Engineer: The target is a YbaK/aminoacyl-tRNA synthetase-associated domain-containing protein.

Target sequence: MTGMMNEDLLKKYLEETGVWYRFIEKKETIHTADAAKAAGLELHRVTKNLVSKTNEGEPVLLIIPGDKRVRLKSAAKALGVRRVSLVSFEEAEKISGYPPGGTPSIGHKTRMRTVIDKSLLQYETVYCGGGSRKRLLEIRTEDIIRLNNAIVAEISK

Starting minibinder: MPEYIYDDKEGYYHIPAEVKPLDEEYILVIAYVAGDKVTQKVKYDDSKSLEENVKNGVDQILDNYFI

In silico complex, binder last:
């Protein structure tokens, strides 16, 4: 029930916003590199959607290319906060409403201030978690930015 | 008890890690990312120090961390 419900919830959100989107079915994976391989996609086209928190405990979302690592100091600077750190998978799921390996770039249970890595803007579309470990979501990069009111910054290396 | 600390000023600020031998070619690197225990099987490189092999394992964990 949980995986199908999360997939349906994400689809409903996408339909309500009217954005262009496409789902890609794949075998169950958790990690970005495995998801890219399973879907036959280039790793740099698949996003990491990192639920994080500020020094004050505010949940925030960091979106970076799958072949990069997050620069937490740069994310903090972009957000105007002293510090940003990752949260556990359990906490991330509670905040986002989606399991690790299925976290989309939009449509989260908790609205989060969002920073997207500038390098992702070179792509018209990117792939993110599709609401479950069995599905990816292709969506326009500009819609990720618009729907999250995202800050664009260089936050990966 | 963590035996190693990976300090990546641009990424994960303080990553405790442990290492265990796995077999003749591999070690198991165990890192604690935001309190989550994550493991990585690493082919041991005899041309590098143990500390460098552990760091490479933590690097691989961080490269694959997906939420």

Analyst: All structures and binding effects here are predicted from modelled interfaces, not measured.

Engineer: What does p.Ile27Phe + p.Phe66Tyr do to the binder?

Analyst: The pair is predicted to be roughly neutral, so the starting design remains the parent. Binder Ile27 has no steady target contact, while loop residue Phe66 rests against target Lys48. The variant cannot be placed confidently, leaving its contacts unknown.

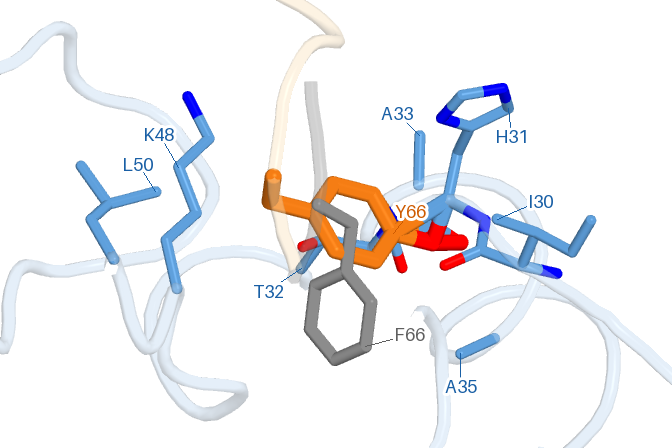
Binder p.Phe66Tyr near target His31, Lys48 and Leu50, with the old side chain gray, the new orange and target residues blue. In every panel, a dashed line is a polar contact in that particular model; the text goes by what most predictions agree on, which may be fewer bonds.

Engineer: And p.Tyr12Gly, in the second strand?

Analyst: Predicted affinity rises sharply, and this becomes the parent. Tyrosine lies against target Leu72 and Leu86, whereas glycine only grazes Leu72 and Lys73. However, binder Gly11 gains a backbone-to-backbone hydrogen bond with target Leu72, binder Lys9 a backbone hydrogen bond to target Lys73, and binder Tyr13 contact with target Arg69. Removing the ring probably lets the backbones approach.

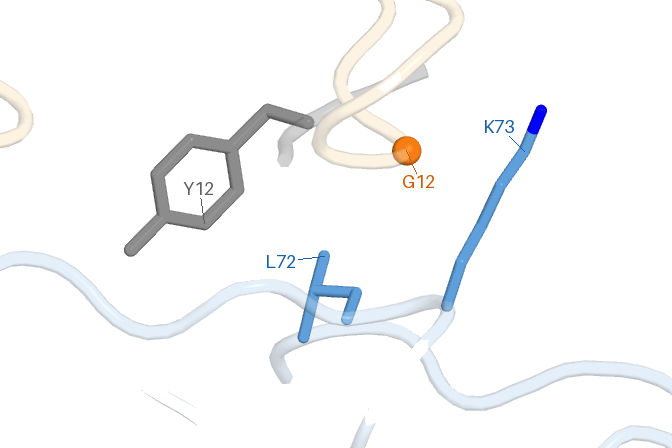
Binder p.Tyr12Gly beside target Leu72 and Lys73, with the old binder overlaid on the new pose.

Engineer: What about p.Gly12Trp?

Analyst: Predicted affinity falls steeply, so glycine stays. Tryptophan reaches target Leu72 and Leu86, as tyrosine does, but binder Gly11 loses its backbone bond, and binder Tyr13 and Tyr65 also lose contacts. Bulk here again seems to hold the chains apart.

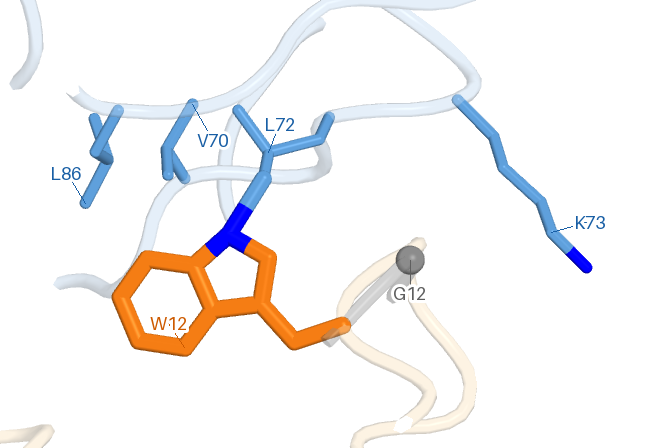
Binder p.Gly12Trp with target Val70, Leu72, Lys73 and Leu86.

Engineer: How does the loop replacement p.Lys9Asp fare?

Analyst: It is predicted to be about neutral and is not kept. The backbone hydrogen bond to target Lys73 persists, and aspartate adds a salt bridge to that lysine, perhaps too exposed to water to help.

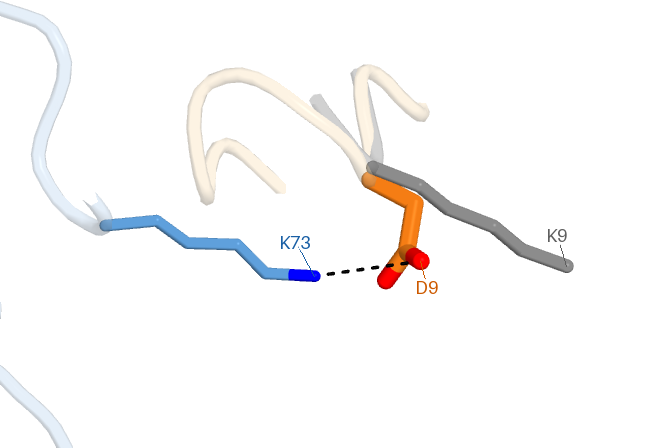
Binder p.Lys9Asp beside target Lys73.

Engineer: And p.Leu62Arg, in the helix?

Analyst: It is predicted to be strongly deleterious. Leucine nestles against target Arg69, so the replacement may bring two positive charges together. That is tentative, because the variant has no reliably modelled position.

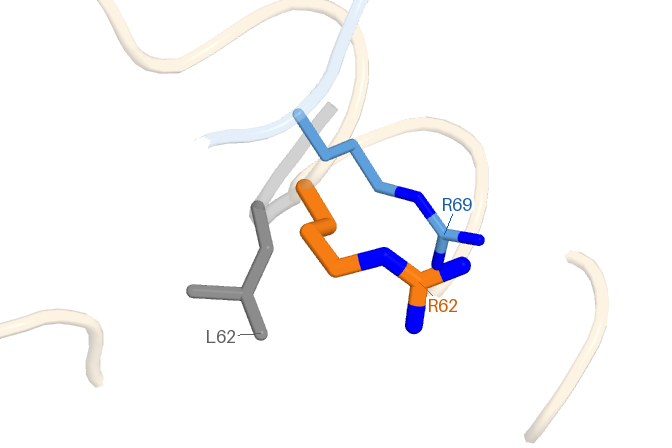
Binder p.Leu62Arg beside target Arg69.

Engineer: What comes of p.Val33Met + p.Val38Phe, in the third and fourth strands?

Analyst: Predicted affinity falls, and neither is kept. Binder position 33 loses its faint contact with target Leu86, while position 38 goes from brushing target Phe89 to pressing against it. Despite gains elsewhere, binder Ala34 and Asp36 lose packing against target Leu86 and Phe89, respectively. Either replacement could be responsible.

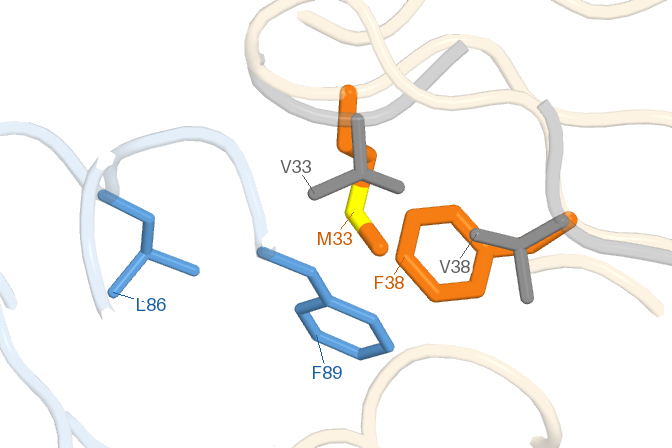
Binder p.Val33Met + p.Val38Phe with target Leu86 and Phe89.

Engineer: What about p.Asp36Phe, in the fourth strand?

Analyst: It is predicted to be deleterious. Aspartate sits against target Ser88 and Phe89 and hydrogen-bonds to the latter's backbone. Phenylalanine instead covers target Leu86, Val87 and Ser88, which apparently does not make up for the lost bond.

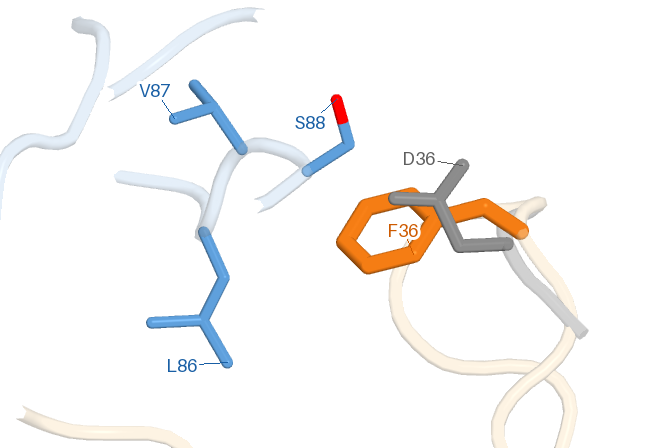
Binder p.Asp36Phe with target Leu86, Val87 and Ser88, the old binder overlaid on the new pose.

Engineer: And p.Ile67Glu, at the binder's C-terminus?

Analyst: Predicted affinity falls. Isoleucine contacts target Thr32 and Gly101; glutamate shifts to target Ile30 and His31 and hydrogen-bonds to the Thr32 backbone. Binder Phe66 picks up contacts, while binder Tyr13 leaves target Val70. The charge may draw the tail into a poorer arrangement.

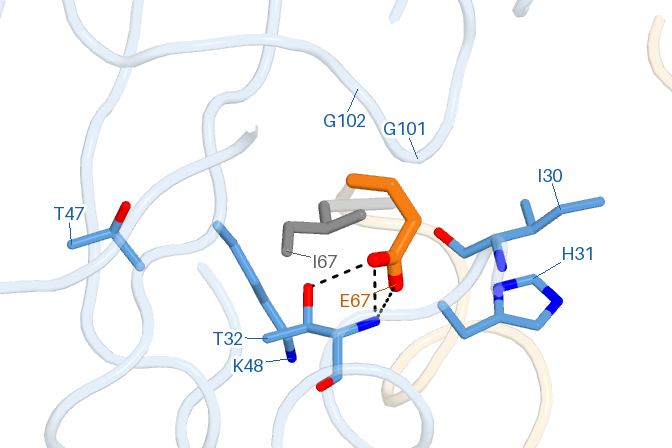
Binder p.Ile67Glu near target Ile30, His31, Thr32 and Gly101.

Engineer: How about p.Gly11Trp + p.Phe66Tyr, both in loops?

Analyst: Together they are predicted to be deleterious. Tryptophan keeps the backbone bond with target Leu72, adds one with Lys73, and touches target Arg69, Val70, Arg71 and Lys157. Binder position 66 retains target Phe89 but loses Leu50, Pro100 and a backbone bond to Thr32. Those losses may outweigh the gains, though the two effects cannot be separated.

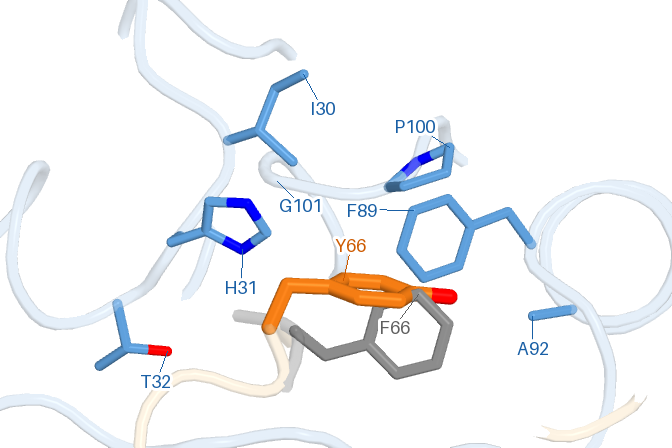
Binder p.Phe66Tyr near target Thr32, Phe89 and Pro100.

Engineer: What does p.Asp59Glu do in the helix?

Analyst: Predicted affinity is essentially unchanged, and the parent stays. Aspartate's salt bridge and backbone hydrogen bond to target Arg69 give way to packing against that residue, apparently an even trade.

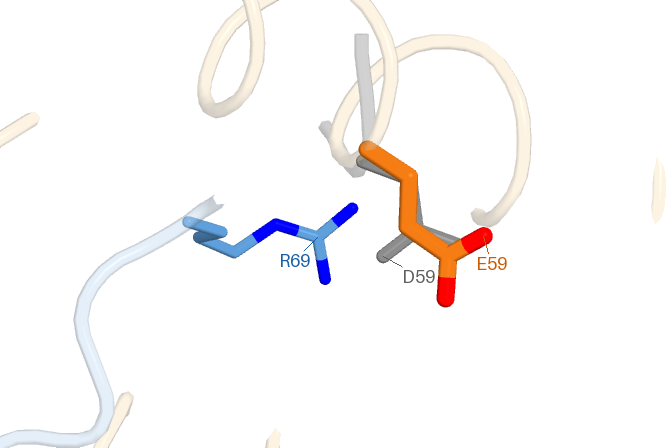
Binder p.Asp59Glu beside target Arg69.

Engineer: And p.Asp36Asn?

Analyst: Predicted affinity falls. Asparagine still touches target Ser88 but loses both the packing and the hydrogen bond at target Phe89. Since its size is similar, aspartate's charged carboxylate probably matters.

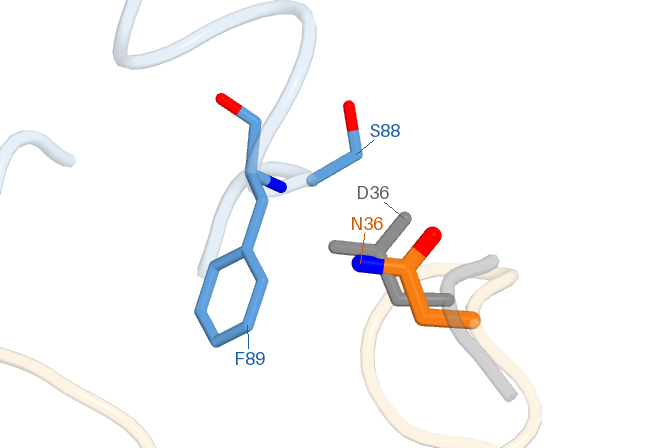
Binder p.Asp36Asn with target Ser88 and Phe89.

Engineer: What about p.Val38Leu?

Analyst: It is predicted to be beneficial and becomes the parent. Leucine settles against target Phe89, which valine hardly reaches. Binder Tyr65 gains contact with target Leu50 while losing its bond to the target Val87 backbone. Extra hydrophobic reach plausibly helps, though it is no guarantee: phenylalanine also reaches, in the deleterious pair with p.Val33Met.

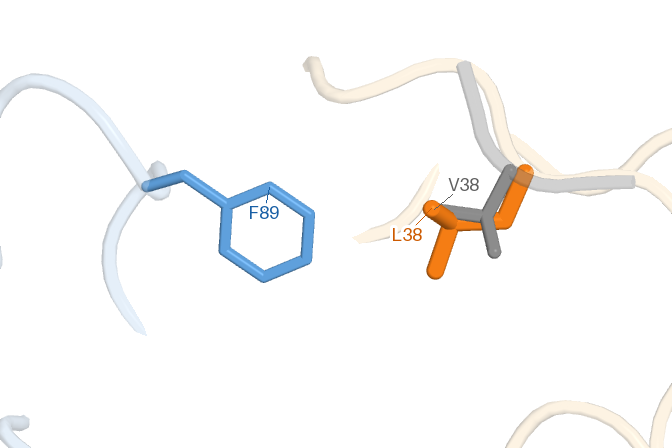
Binder p.Val38Leu beside target Phe89.

Engineer: How does p.Lys9Ala + p.Asp36Glu compare?

Analyst: Predicted affinity falls sharply. Alanine preserves the backbone bond to target Lys73. Glutamate keeps the hydrogen bond to target Phe89 but no longer packs against it, and the binder's tail contacts shuffle. Position 36 looks the likelier cause, although this pair cannot establish that.

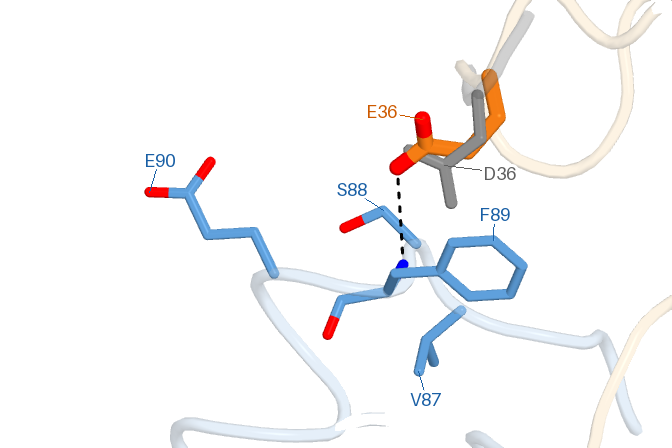
Binder p.Asp36Glu with target Val87, Ser88, Phe89 and Glu90.

Engineer: And p.Asp59Glu + p.Ile67Gly?

Analyst: Predicted affinity rises, and both enter the parent. Binder Glu59 trades the salt bridge with target Arg69 for packing, keeping the backbone bond. Where isoleucine leans on target Thr103, glycine's backbone hydrogen-bonds to target Gly101 and Thr103. Binder Tyr65 also gains a backbone bond to target Lys48. The earlier neutrality of p.Asp59Glu suggests that glycine helps by letting the tail settle closer, but that comparison involves a different parent.

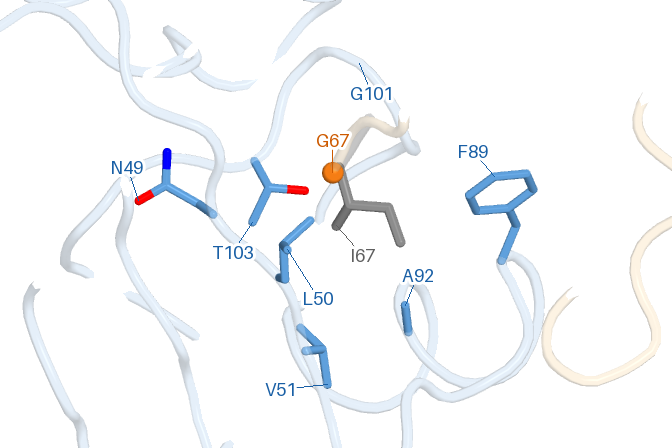
Binder p.Ile67Gly near target Leu50, Gly101 and Thr103.

Engineer: What happens with p.Gly11Leu + p.Gly67Ile?

Analyst: The combination is predicted to be strongly deleterious. Leucine adds contacts with target Arg71, Lys73 and Lys157. Isoleucine keeps the bond with target Gly101 but exchanges Thr103 for Thr32 and Val46. Binder Asp8 loses its salt bridge to target Lys157, and binder Glu59 and Tyr65 their backbone bonds to target Arg69 and Lys48. Bulk at either site may displace the binder.

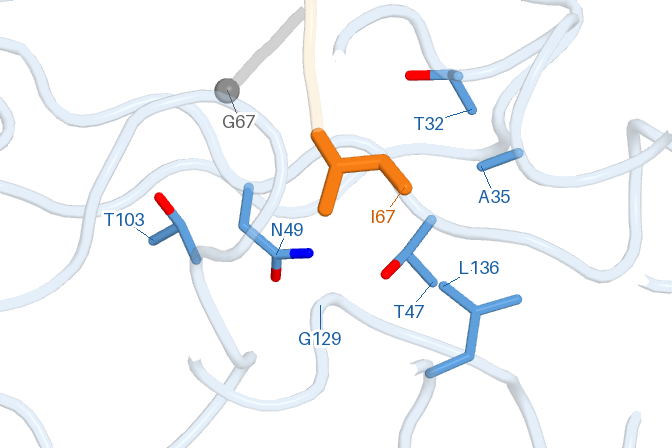
Binder p.Gly67Ile near target Thr32, Asn49 and Thr103.

Engineer: What about p.Asp36Leu?

Analyst: Predicted affinity falls a long way. Leucine's side chain cannot hydrogen-bond, and it loses target Phe89, retaining only Ser88. Hydrogen bonds from binder Tyr6 and Glu59 to target Arg69, and from binder Asp63 to target Lys48, also disappear, suggesting a wider disturbance.

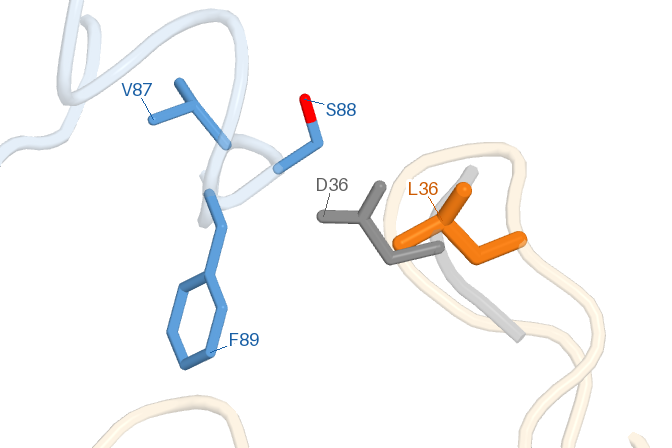
Binder p.Asp36Leu with target Val87, Ser88 and Phe89.

Engineer: And p.Asp36Glu alone?

Analyst: It is predicted to be highly deleterious, although glutamate retains aspartate's contacts with target Ser88 and Phe89. Local contacts therefore do not explain it. Binder Glu59 and Tyr65 lose their backbone bonds to target Arg69 and Lys48, so the extra length may shift the binder.

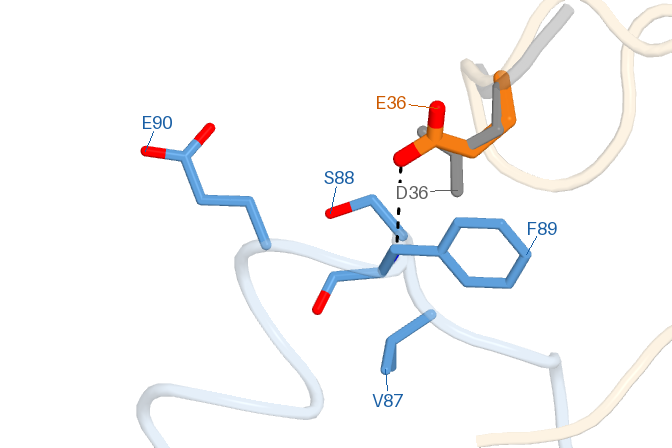
Binder p.Asp36Glu beside target Val87, Ser88, Phe89 and Glu90.

Engineer: How does p.Lys9Glu fare?

Analyst: Predicted affinity holds about level, and lysine stays. The backbone bond to target Lys73 survives, consistent with the side chain mattering little. Binder Tyr65 loses its bond to target Lys48 without evident cost.

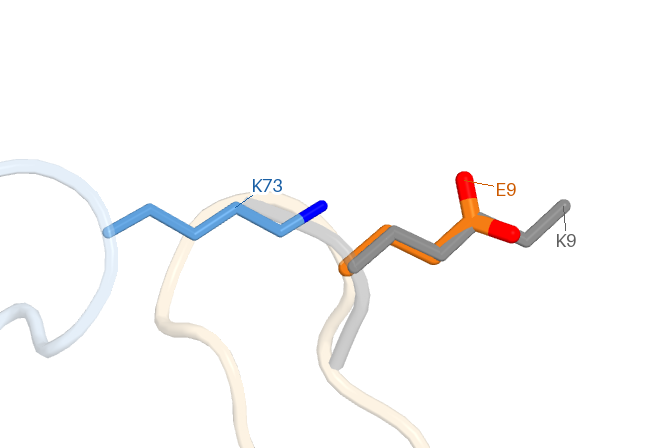
Binder p.Lys9Glu beside target Lys73.

Engineer: And p.Tyr65Trp, in the tail loop?

Analyst: Predicted affinity falls steeply. Both rings contact target Leu50, Leu86 and Phe89, but tryptophan loses the backbone bond to target Lys48, and binder Glu59 loses its bond to target Arg69. The larger ring may fit this hydrophobic patch only by moving its neighbours.

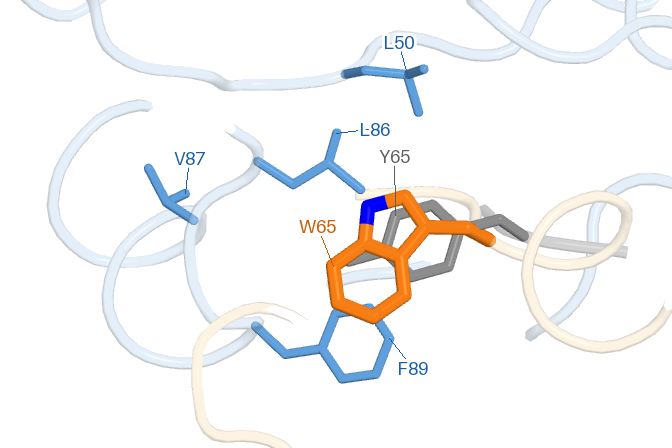
Binder p.Tyr65Trp with target Leu50, Leu86, Val87 and Phe89.

Engineer: Which design is best overall?

Analyst: The one carrying p.Tyr12Gly + p.Val38Leu + p.Asp59Glu + p.Ile67Gly. Its predicted affinity is far above the starting design's, and its interface is confidently modelled.

Its sequence: MPEYIYDDKEGGYHIPAEVKPLDEEYILVIAYVAGDKLTQKVKYDDSKSLEENVKNGVEQILDNYFG

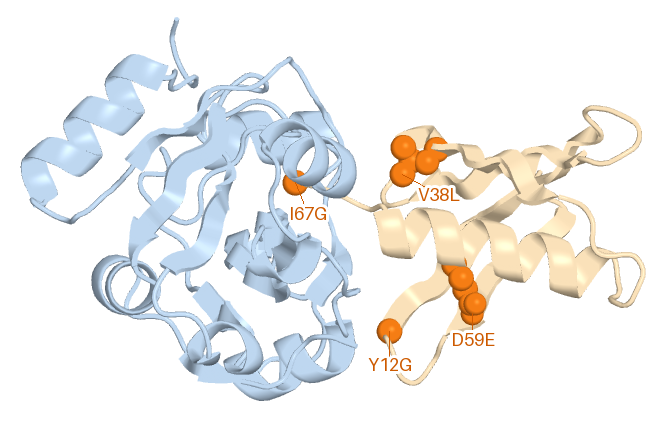
The whole final complex, with the target pale blue, the binder pale orange and side chains differing from the start as orange spheres.

Engineer: What does this target want from a binder?

Analyst: The predictions favor close backbone contact: glycine at binder position 12, letting Gly11 pair with target Leu72, and probably glycine at 67, beside target Gly101 and Thr103. They favor aspartate at binder position 36 for the target Phe89 backbone, with binder Leu38, Tyr65 and Phe66 packing around that residue. Binder Tyr13, Leu62 and Asp63 engage target Arg69, while binder Asp8 and Glu10 offer negative charges to target Lys157 and Arg71.

On the binder, position 9 tolerates charge reversal, and 59 takes either acidic residue. The predictions disfavor large rings at 12, arginine at 62, tryptophan at 65, glutamate at 67, and even conservative replacements of Asp36.